The binder covers a surface of strands and loops where a hydrophobic patch lies among many arginines and lysines. This surface belongs to a plasmid stabilization system protein from Euryarchaeota, or possibly one domain of it, and the binder is a nanobody. Every structure and binding outcome here is a computational prediction, and none comes from an assay.

Target sequence: MRYRILLDTHALRDFQDIPEPYHTSIKEKFERLKEGFLPDLDIRKLKGFKNTYRLRVGDYRIIFELNPDYEIIVIGIRPRKTAYR

Starting nanobody: QVQLQESGGGLVQAGGSLRVSCAASGRTSRILAMAWFRQAPGKEREFLAAMFRTGSTNYGDSVRGRFTISRDYAKNSVDLQLDGLRPEDTAVYYCAALVNDDDDDDDDAYIYWGQGTQVTVSS

Backbone model:
């Protein structure tokens, strides 16, 4: 395990509001992310903000900050604005 | 939607200090971080400092030790204290907000920008 993943208070609330079928997918990606920025993870560095990234998991986007000492803080989890019709 | 308003820019002598401030309004509950950038004529926009909702701060390498970011949570505003100013710090200083409102692949869709405030440092 390379990274410790923490959710801030707002991100924890975001996760708890997600319908249960999506919890499993997101948790699986968090476990993968603990191992590193693996090639199969859809991660993109956000321009402008230092050490801030977006991980895509299906219809959800996870915004996280990469801190020193191998710490990842998830600061937001939101669905796409236009995910379904 | 988030609106950002910078203030505090102006003219200052080399070696002097200045404080720039950024007030946020609108859907501020979605702001994940607030940051300061600057852009001098003919140069790319440069990251200066960020204050995350978690309390974490990040600084650009060129300004580490001279600039200090601070946040007022009640007003959803951040200030940047500019110390030890040099003529090469002359630029438009921009506030930016990282917002958890856009989930498309466009990197710029996560960032709202202020109009900027001019800082001019004379010899």
């Amino acid at each position: 395990m390379r990274y410790r993943i923490l959710l801030d208070t707002h991100a924890l609330r975001d996760f708890q509001d997600i319908p249960e079928p999506y919890h499993t997918s997101i948790k699986e990606k968090f476990e993968r992310l603990k191992e590193g920025f693996l090639p199969d993870l859809d991660i993109r560095k956000l321009k402008g903000f230092k050490n801030t990234y977006r991980l895509r998991v299906g219809d959800y986007r996870i915004i996280f900050e990469l801190n020193p000492d191998y710490e990842i803080i998830v600061i937001g989890i939101r669905p796409r604005k236009t995910a379904y019709r | 939607q988030v609106q950002l308003q910078e203030s505090g820019g102006g003219l200052v002598q080399a070696g002097g200090s200045l404080r720039v401030s950024c007030a946020a309004s609108g859907r501020t509950s979605r702001i994940l971080a607030m940051a300061w950038f600057r852009q001098a004529p003919g140069k790319e926009r440069e990251f200066l400092a960020a204050m995350f909702r978690t309390g974490s701060t990040n600084y650009g390498d060129s300004v580490r030790g001279r600039f200090t970011i601070s946040r007022d949570y009640a007003k959803n505003s951040v200030d940047l204290q500019l110390d030890g100013l040099r003529p090469e710090d002359t630029a438009v200083y921009y506030c930016a907000a990282l917002v958890n409102d856009d989930d498309d692949d466009d990197d710029d869709a996560y960032i709202y920008w202020g109009q900027g405030t001019q800082v001019t440092v004379s010899s």

Residues are numbered sequentially along each chain, not by an antibody scheme. Mutations are always in the binder. Each variant is made from, and compared with, the working design, meaning the best one so far.

## N100I and D105S

Q: Is there any binding benefit from N100I with D105S, both in CDR3?

A: None. The pair is a predicted liability. Binder N100 rests against target R78, while binder D105 forms a salt bridge with target R56 and a backbone hydrogen bond to target R44. The variant cannot be placed reliably. Losing an acid beside so basic a surface may hurt, but the two effects cannot be separated.

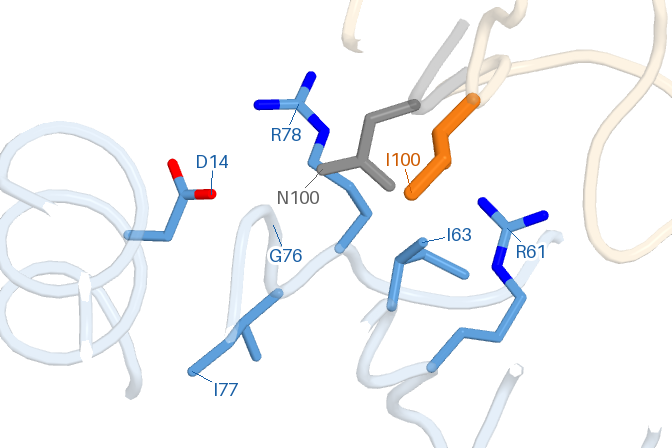
N100I is shown near target D14, R61 and R78, with the old side chain gray, the new one orange and target residues blue. In every panel, a dashed line is a polar contact in that particular model; a bond that most other predictions lack is treated as absent in the text.

## D103W

Q: If the CDR3 variant D103W were made, would it lose grip on the target?

A: No, its predicted grip would tighten. The aspartate only grazes target K81. Tryptophan lies against target R56, D59, Y60, R61, P79 and R80, hydrogen-bonds to the backbone of R78, and makes backbone-to-backbone bonds with P79 and K81. Its broad ring probably suits the proline and the long arginine side chains. Nearby, binder N100 gains a hydrogen bond to target D14, while binder Y110 leaves target L46 and I63. D103W joins the working design.

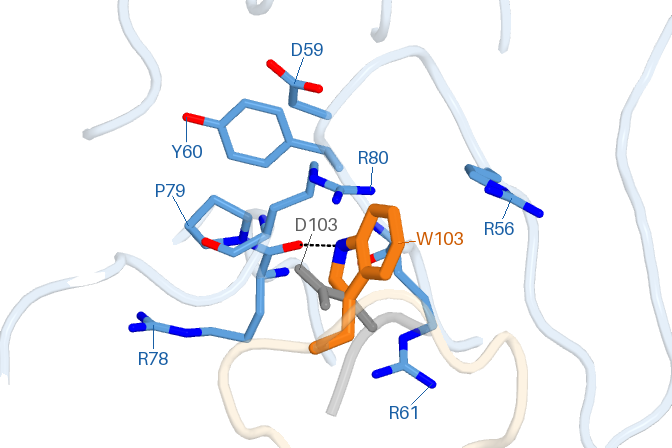
D103W is shown among target R56, D59, Y60, R61, P79 and R80.

## L32F

Q: Is L32F, in CDR1, expected to keep, gain or lose binding?

A: It is likely to lose a great deal. Leucine nestles against target I63 and I75, and with phenylalanine no dependable pose emerges. Both are hydrophobic, so the trouble is probably the ring's size and shape.

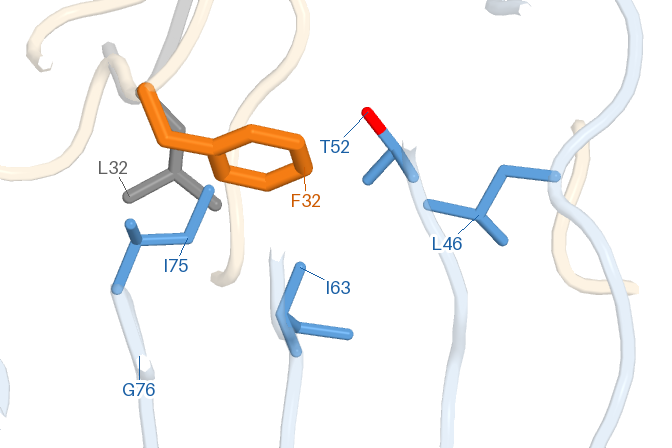
L32F is shown near target L46, I63 and I75.

## Y59S

Q: With Y59S in CDR2, would the binder hold the target more firmly?

A: No, about as firmly as before, by prediction. Binder Y59 hydrogen-bonds to target K50 through its backbone, whereas serine hardly reaches that lysine. Binder N58 also stops packing against K50, and binder Y110 picks up target R61. The tyrosine ring seems to add little, but with no gain the working design keeps it.

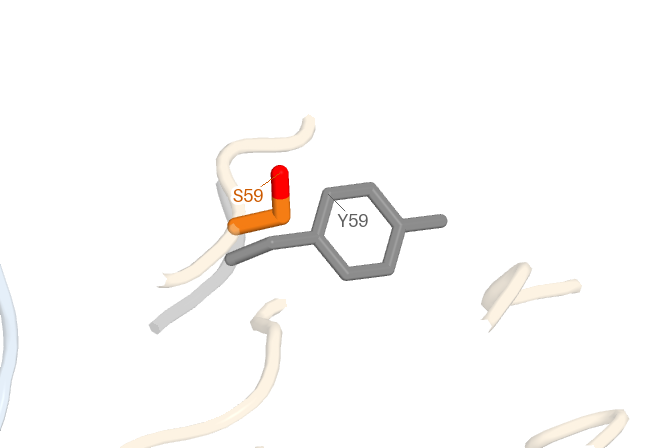
Y59S is shown with no target residue close enough to be drawn.

## F52S

Q: Does F52S, in CDR2, bring any binding benefit?

A: None. It is a computed liability. Phenylalanine covers target E65 and I75, while serine only brushes E65. Binder T54 and S56 lose their hydrogen bonds to target E65, and binder N58 loses its bond to the backbone of target K50. The ring appears both to fill space and to position its polar neighbors.

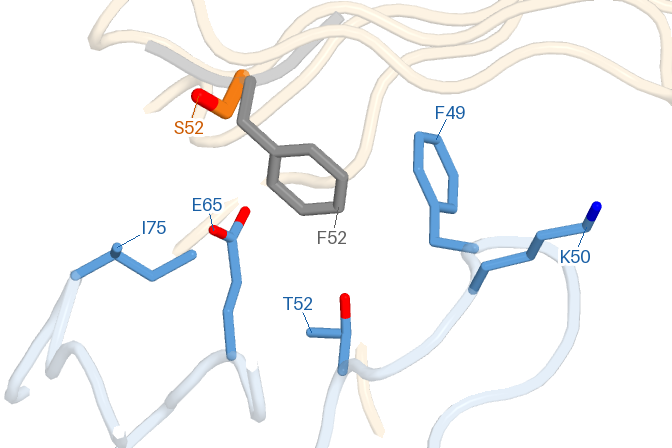
F52S is shown near target F49, E65 and I75.

## L32R

Q: Would the CDR1 variant L32R lose grip on the target?

A: Yes, its predicted grip would loosen sharply. Arginine replaces the leucine that meets target I63 and I75, and the binder finds no convincing placement. A long, charged side chain presumably suits two isoleucines poorly. Together with L32F, this suggests a site that wants something compact and nonpolar.

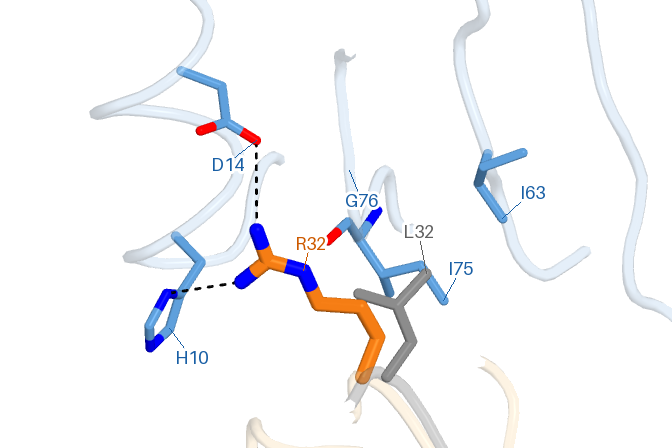
L32R is shown near target D14, I63 and I75.

## W103R

Q: Should we expect W103R, in CDR3, to keep, gain or lose binding?

A: It is likely to lose binding. Tryptophan's contacts with the target's R56 and its D59–R61 and R78–K81 stretches give way to an uncertain pose. Arginine is large too, but it lacks the broad ring and would bring positive charge into an already positive site.

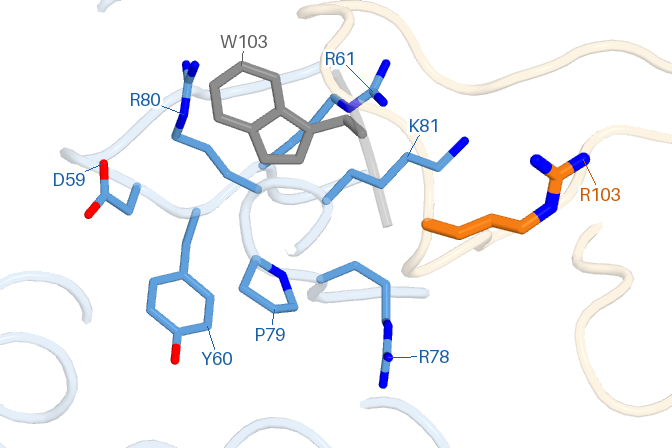
W103R is shown near target R61, R78, P79 and R80, with the variant laid onto the earlier design's pose.

## L32Y and D105N

Q: Given L32Y in CDR1 and D105N in CDR3, would the binder hold on more firmly?

A: No, far less firmly in the prediction, and without a trustworthy pose. Tyrosine replaces the leucine beside target I63 and I75, and asparagine removes the charge that now pairs binder D105 with target R80. The result echoes the other large residues at binder position 32, though D105N may contribute.

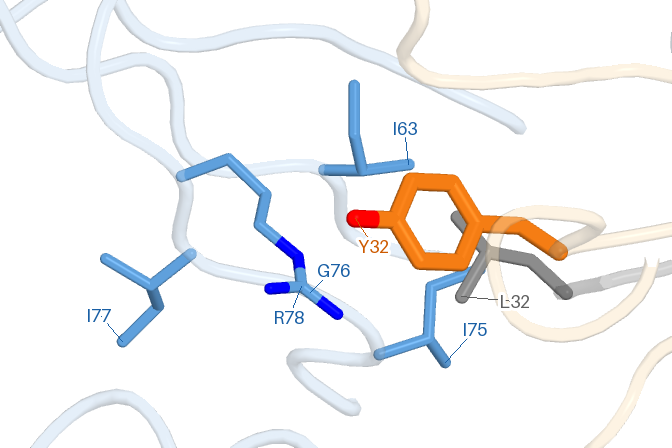
L32Y is shown near target I63, I75 and R78.

## F52Y and W103D

Q: Is any binding benefit predicted from F52Y in CDR2 with W103D in CDR3?

A: None. The combination is a liability and leaves the pose unresolved. F52Y adds a hydroxyl to the ring lying on target E65 and I75, while W103D removes the ring beside target R61 and P79. Undoing the earlier gain could explain the loss, so this says little about tyrosine.

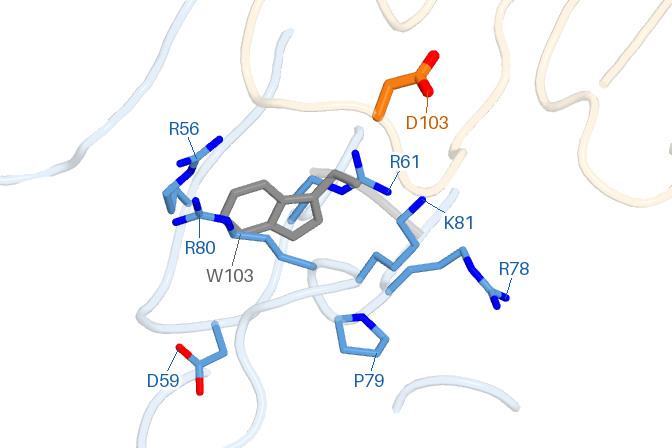
W103D is shown near target R56, R61, P79 and R80.

## I111F

Q: If I111F were made in CDR3, would the binder lose grip?

A: Yes, its modelled grip would loosen. Isoleucine and phenylalanine both sit against target F49, and the variant even brings binder F52 onto that residue. The contacts do not explain the loss.

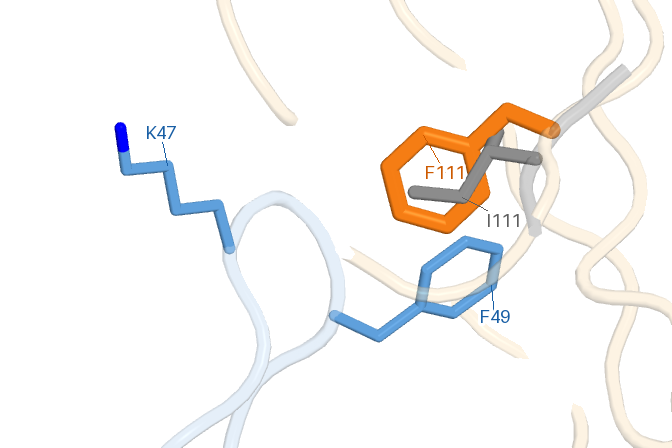
I111F is shown beside target K47 and F49.

## R30L and W103D

Q: Is R30L in CDR1, combined with W103D in CDR3, expected to keep, gain or lose binding?

A: It is likely to lose binding. Binder R30 lies near target R78, so leucine should relieve a repulsion, but W103D gives up the tryptophan's extensive packing. No reliable pose results, and any benefit from R30L could be masked.

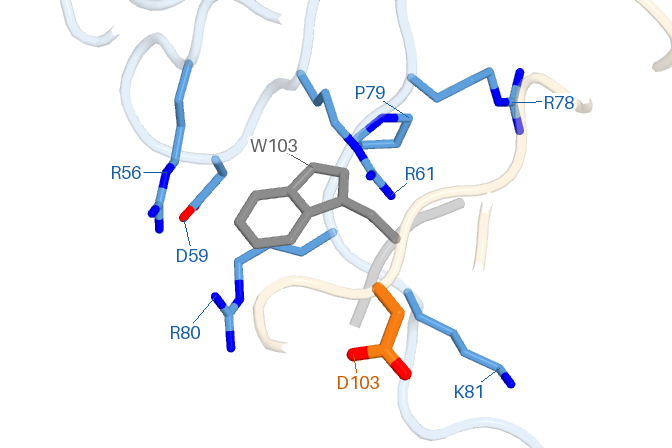
W103D is shown near target R56, R61, P79 and R80, with the variant laid onto the earlier design's pose.

## F52R and A97K

Q: With F52R in CDR2 and A97K in CDR3, would the binder hold more firmly?

A: No, it is predicted to hold less firmly, and its placement is uncertain. Arginine could in principle pair with target E65, but it replaces the ring covering target I75. Lysine replaces an alanine that just reaches target F49. Either new charge could be unwelcome near these hydrophobic residues.

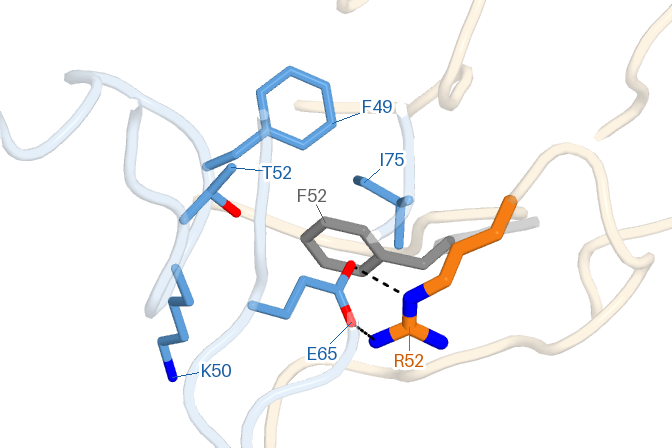
F52R is shown near target K50, E65 and I75.

## Y59G and L98Q

Q: Does binding benefit from Y59G in CDR2 with L98Q in CDR3?

A: No. The pair is a major predicted liability, with no settled pose. Binder L98 lies against target L46 and F49, a poor setting for polar glutamine. Since Y59S is tolerated, L98Q is the likelier cause, but glycine could also loosen the backbone that bonds to target K50.

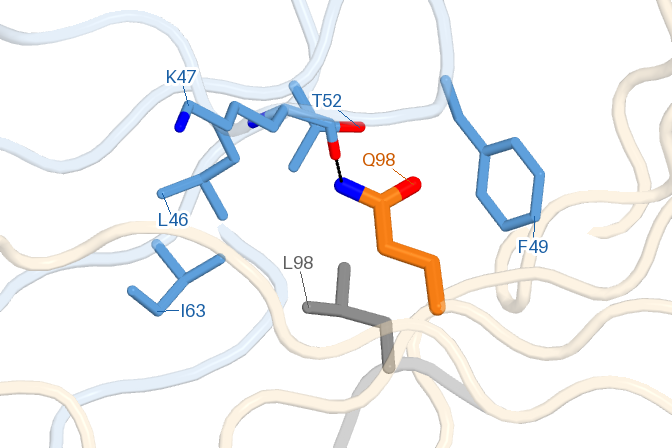
L98Q is shown near target L46, F49 and I63.

## F52S and N58S

Q: Would a variant with F52S and N58S, both in CDR2, lose grip?

A: Yes, its computed grip would loosen. Binder S52 again leaves target I75 and scarcely meets target E65, and binder S56 loses its bond to E65. Binder N58 packs against target K50 and hydrogen-bonds to its backbone, whereas serine only skims it. F52S is harmful alone, so the share of N58S is unclear.

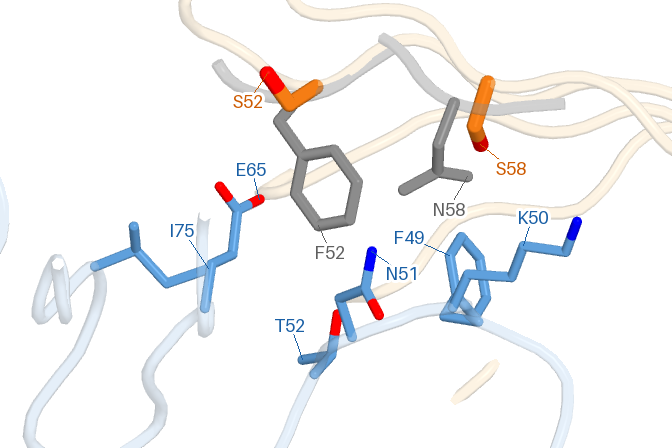
F52S and N58S are shown near target F49, K50, E65 and I75.

## D101E

Q: Is the CDR3 variant D101E expected to keep, gain or lose binding?

A: It is likely to gain binding. Aspartate makes only glancing contact with target R61 and R78, while the glutamate residue hydrogen-bonds to R61 through its backbone. Binder N100 also bonds to target R61, binder D104 pairs with target K81, and binder D108 packs against target R54. In exchange, binder D107 loses salt bridges to target R44 and R54. With the charge unchanged, the gain may come from the loop settling differently. D101E is carried forward.

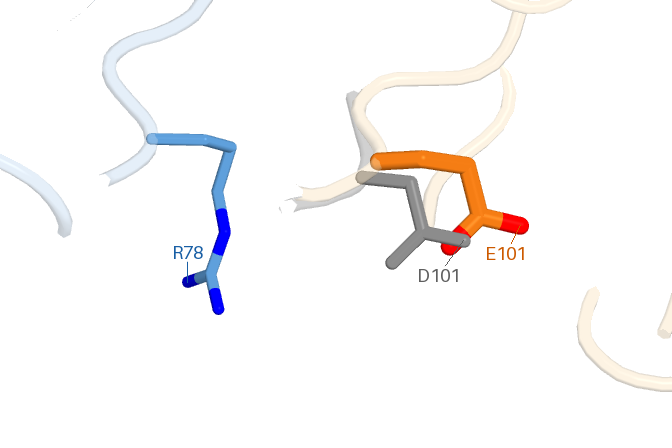
D101E is shown beside target R78.

## T54H and D107H

Q: With T54H in CDR2 and D107H in CDR3, would the binder hold more firmly?

A: Yes, more firmly, according to the prediction. Binder H54 keeps threonine's contact with target D8 and hydrogen bond to target E65, and also reaches target I73. Binder D107 has no steady contact by now, and its replacement only grazes target R56. Binder A33 slips off target F49. The contacts point toward H54, but neither mutation is tested alone. Both enter the working design.

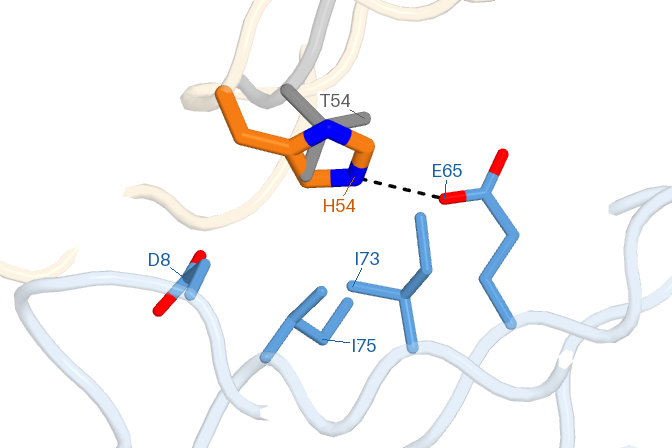
T54H is shown among target D8, E65, I73 and I75.

## H54I

Q: Is there any binding benefit from H54I in CDR2?

A: None. It is a large predicted liability. Isoleucine still touches target D8 and I73 but cannot hydrogen-bond to target E65, as both threonine and histidine do. Binder D108 also loses its salt bridge to target R44, although binder A33 returns to target F49. Covering two acidic residues without offering a hydrogen bond is probably costly.

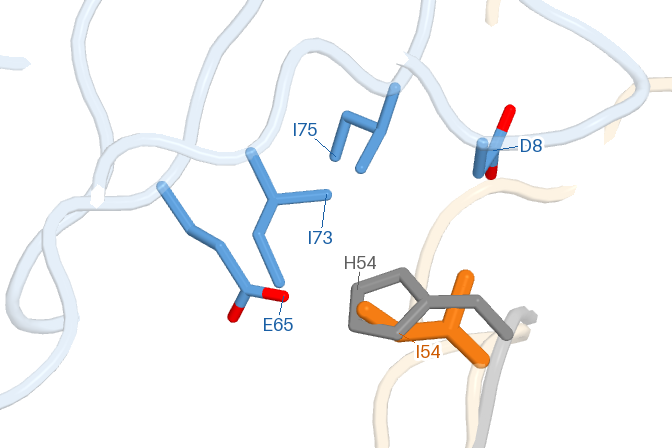
H54I is shown among target D8, E65, I73 and I75.

## N100L and W103D

Q: If N100L and W103D were both made in CDR3, would the binder lose grip?

A: Yes, its predicted grip would loosen greatly, leaving no credible pose. Binder N100 now hydrogen-bonds to target D14 and R61, which leucine's side chain cannot do, and lies against target G76 and R78. W103D removes the neighboring aromatic anchor. Both losses plausibly matter, in unknown proportion.

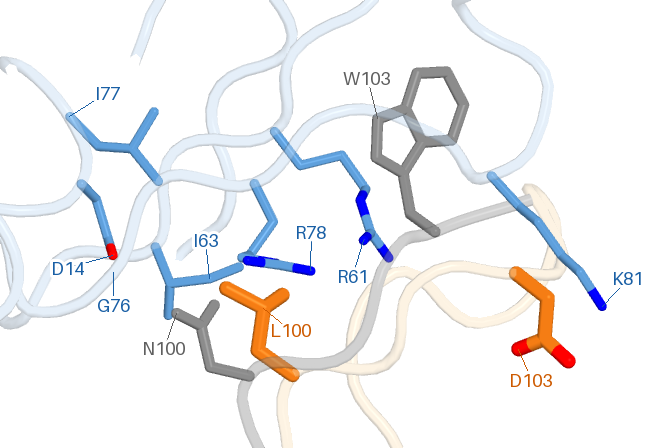
W103D and N100L are shown near target D14, R61, R78 and K81.

## What the target wants

The best design carries T54H, D101E, D103W and D107H. It is predicted to bind far better than the start, with moderate confidence in its interface.

Final nanobody: QVQLQESGGGLVQAGGSLRVSCAASGRTSRILAMAWFRQAPGKEREFLAAMFRHGSTNYGDSVRGRFTISRDYAKNSVDLQLDGLRPEDTAVYYCAALVNEDWDDDHDAYIYWGQGTQVTVSS

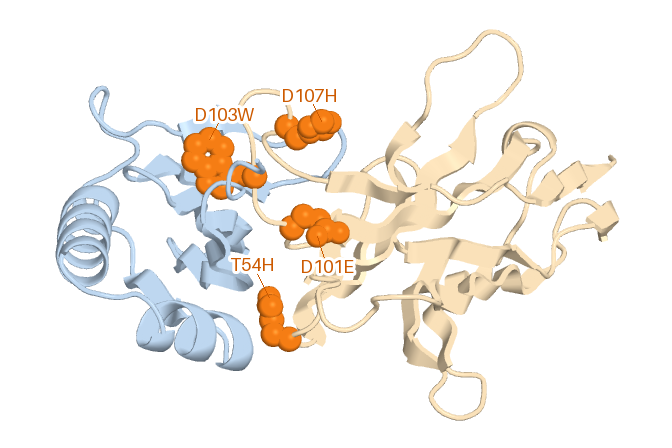
The whole final complex is shown with the target pale blue, the binder pale orange and side chains that differ from the start as orange spheres.

The predictions favor well-fitted hydrophobic side chains on the target's nonpolar patch: binder L32 on target I63 and I75, binder F52 on target I75 and E65, and binder I111 on target F49. Binder L98, on target L46 and F49, probably belongs with them. At binder position 103 they favor tryptophan, spread between the target's D59–R61 and P79–K81 stretches.

Around these anchors, the favored design supplies polar partners. Binder position 54 appears to need a hydrogen bond to target E65, and binder N100 links target D14 and R61, though it is never changed alone. Glutamate is preferred to aspartate at binder position 101, while binder D102, D104, D105 and D108 pair with the target's arginines and K81. Not every acid is needed, since binder D107 can be replaced.

The predictions argue against aromatic rings or arginine at binder position 32, serine at 52, isoleucine at 54, arginine or aspartate at 103, and phenylalanine at 111. On this surface, they favor matching each site's shape and hydrogen bonds over simply adding bulk or charge.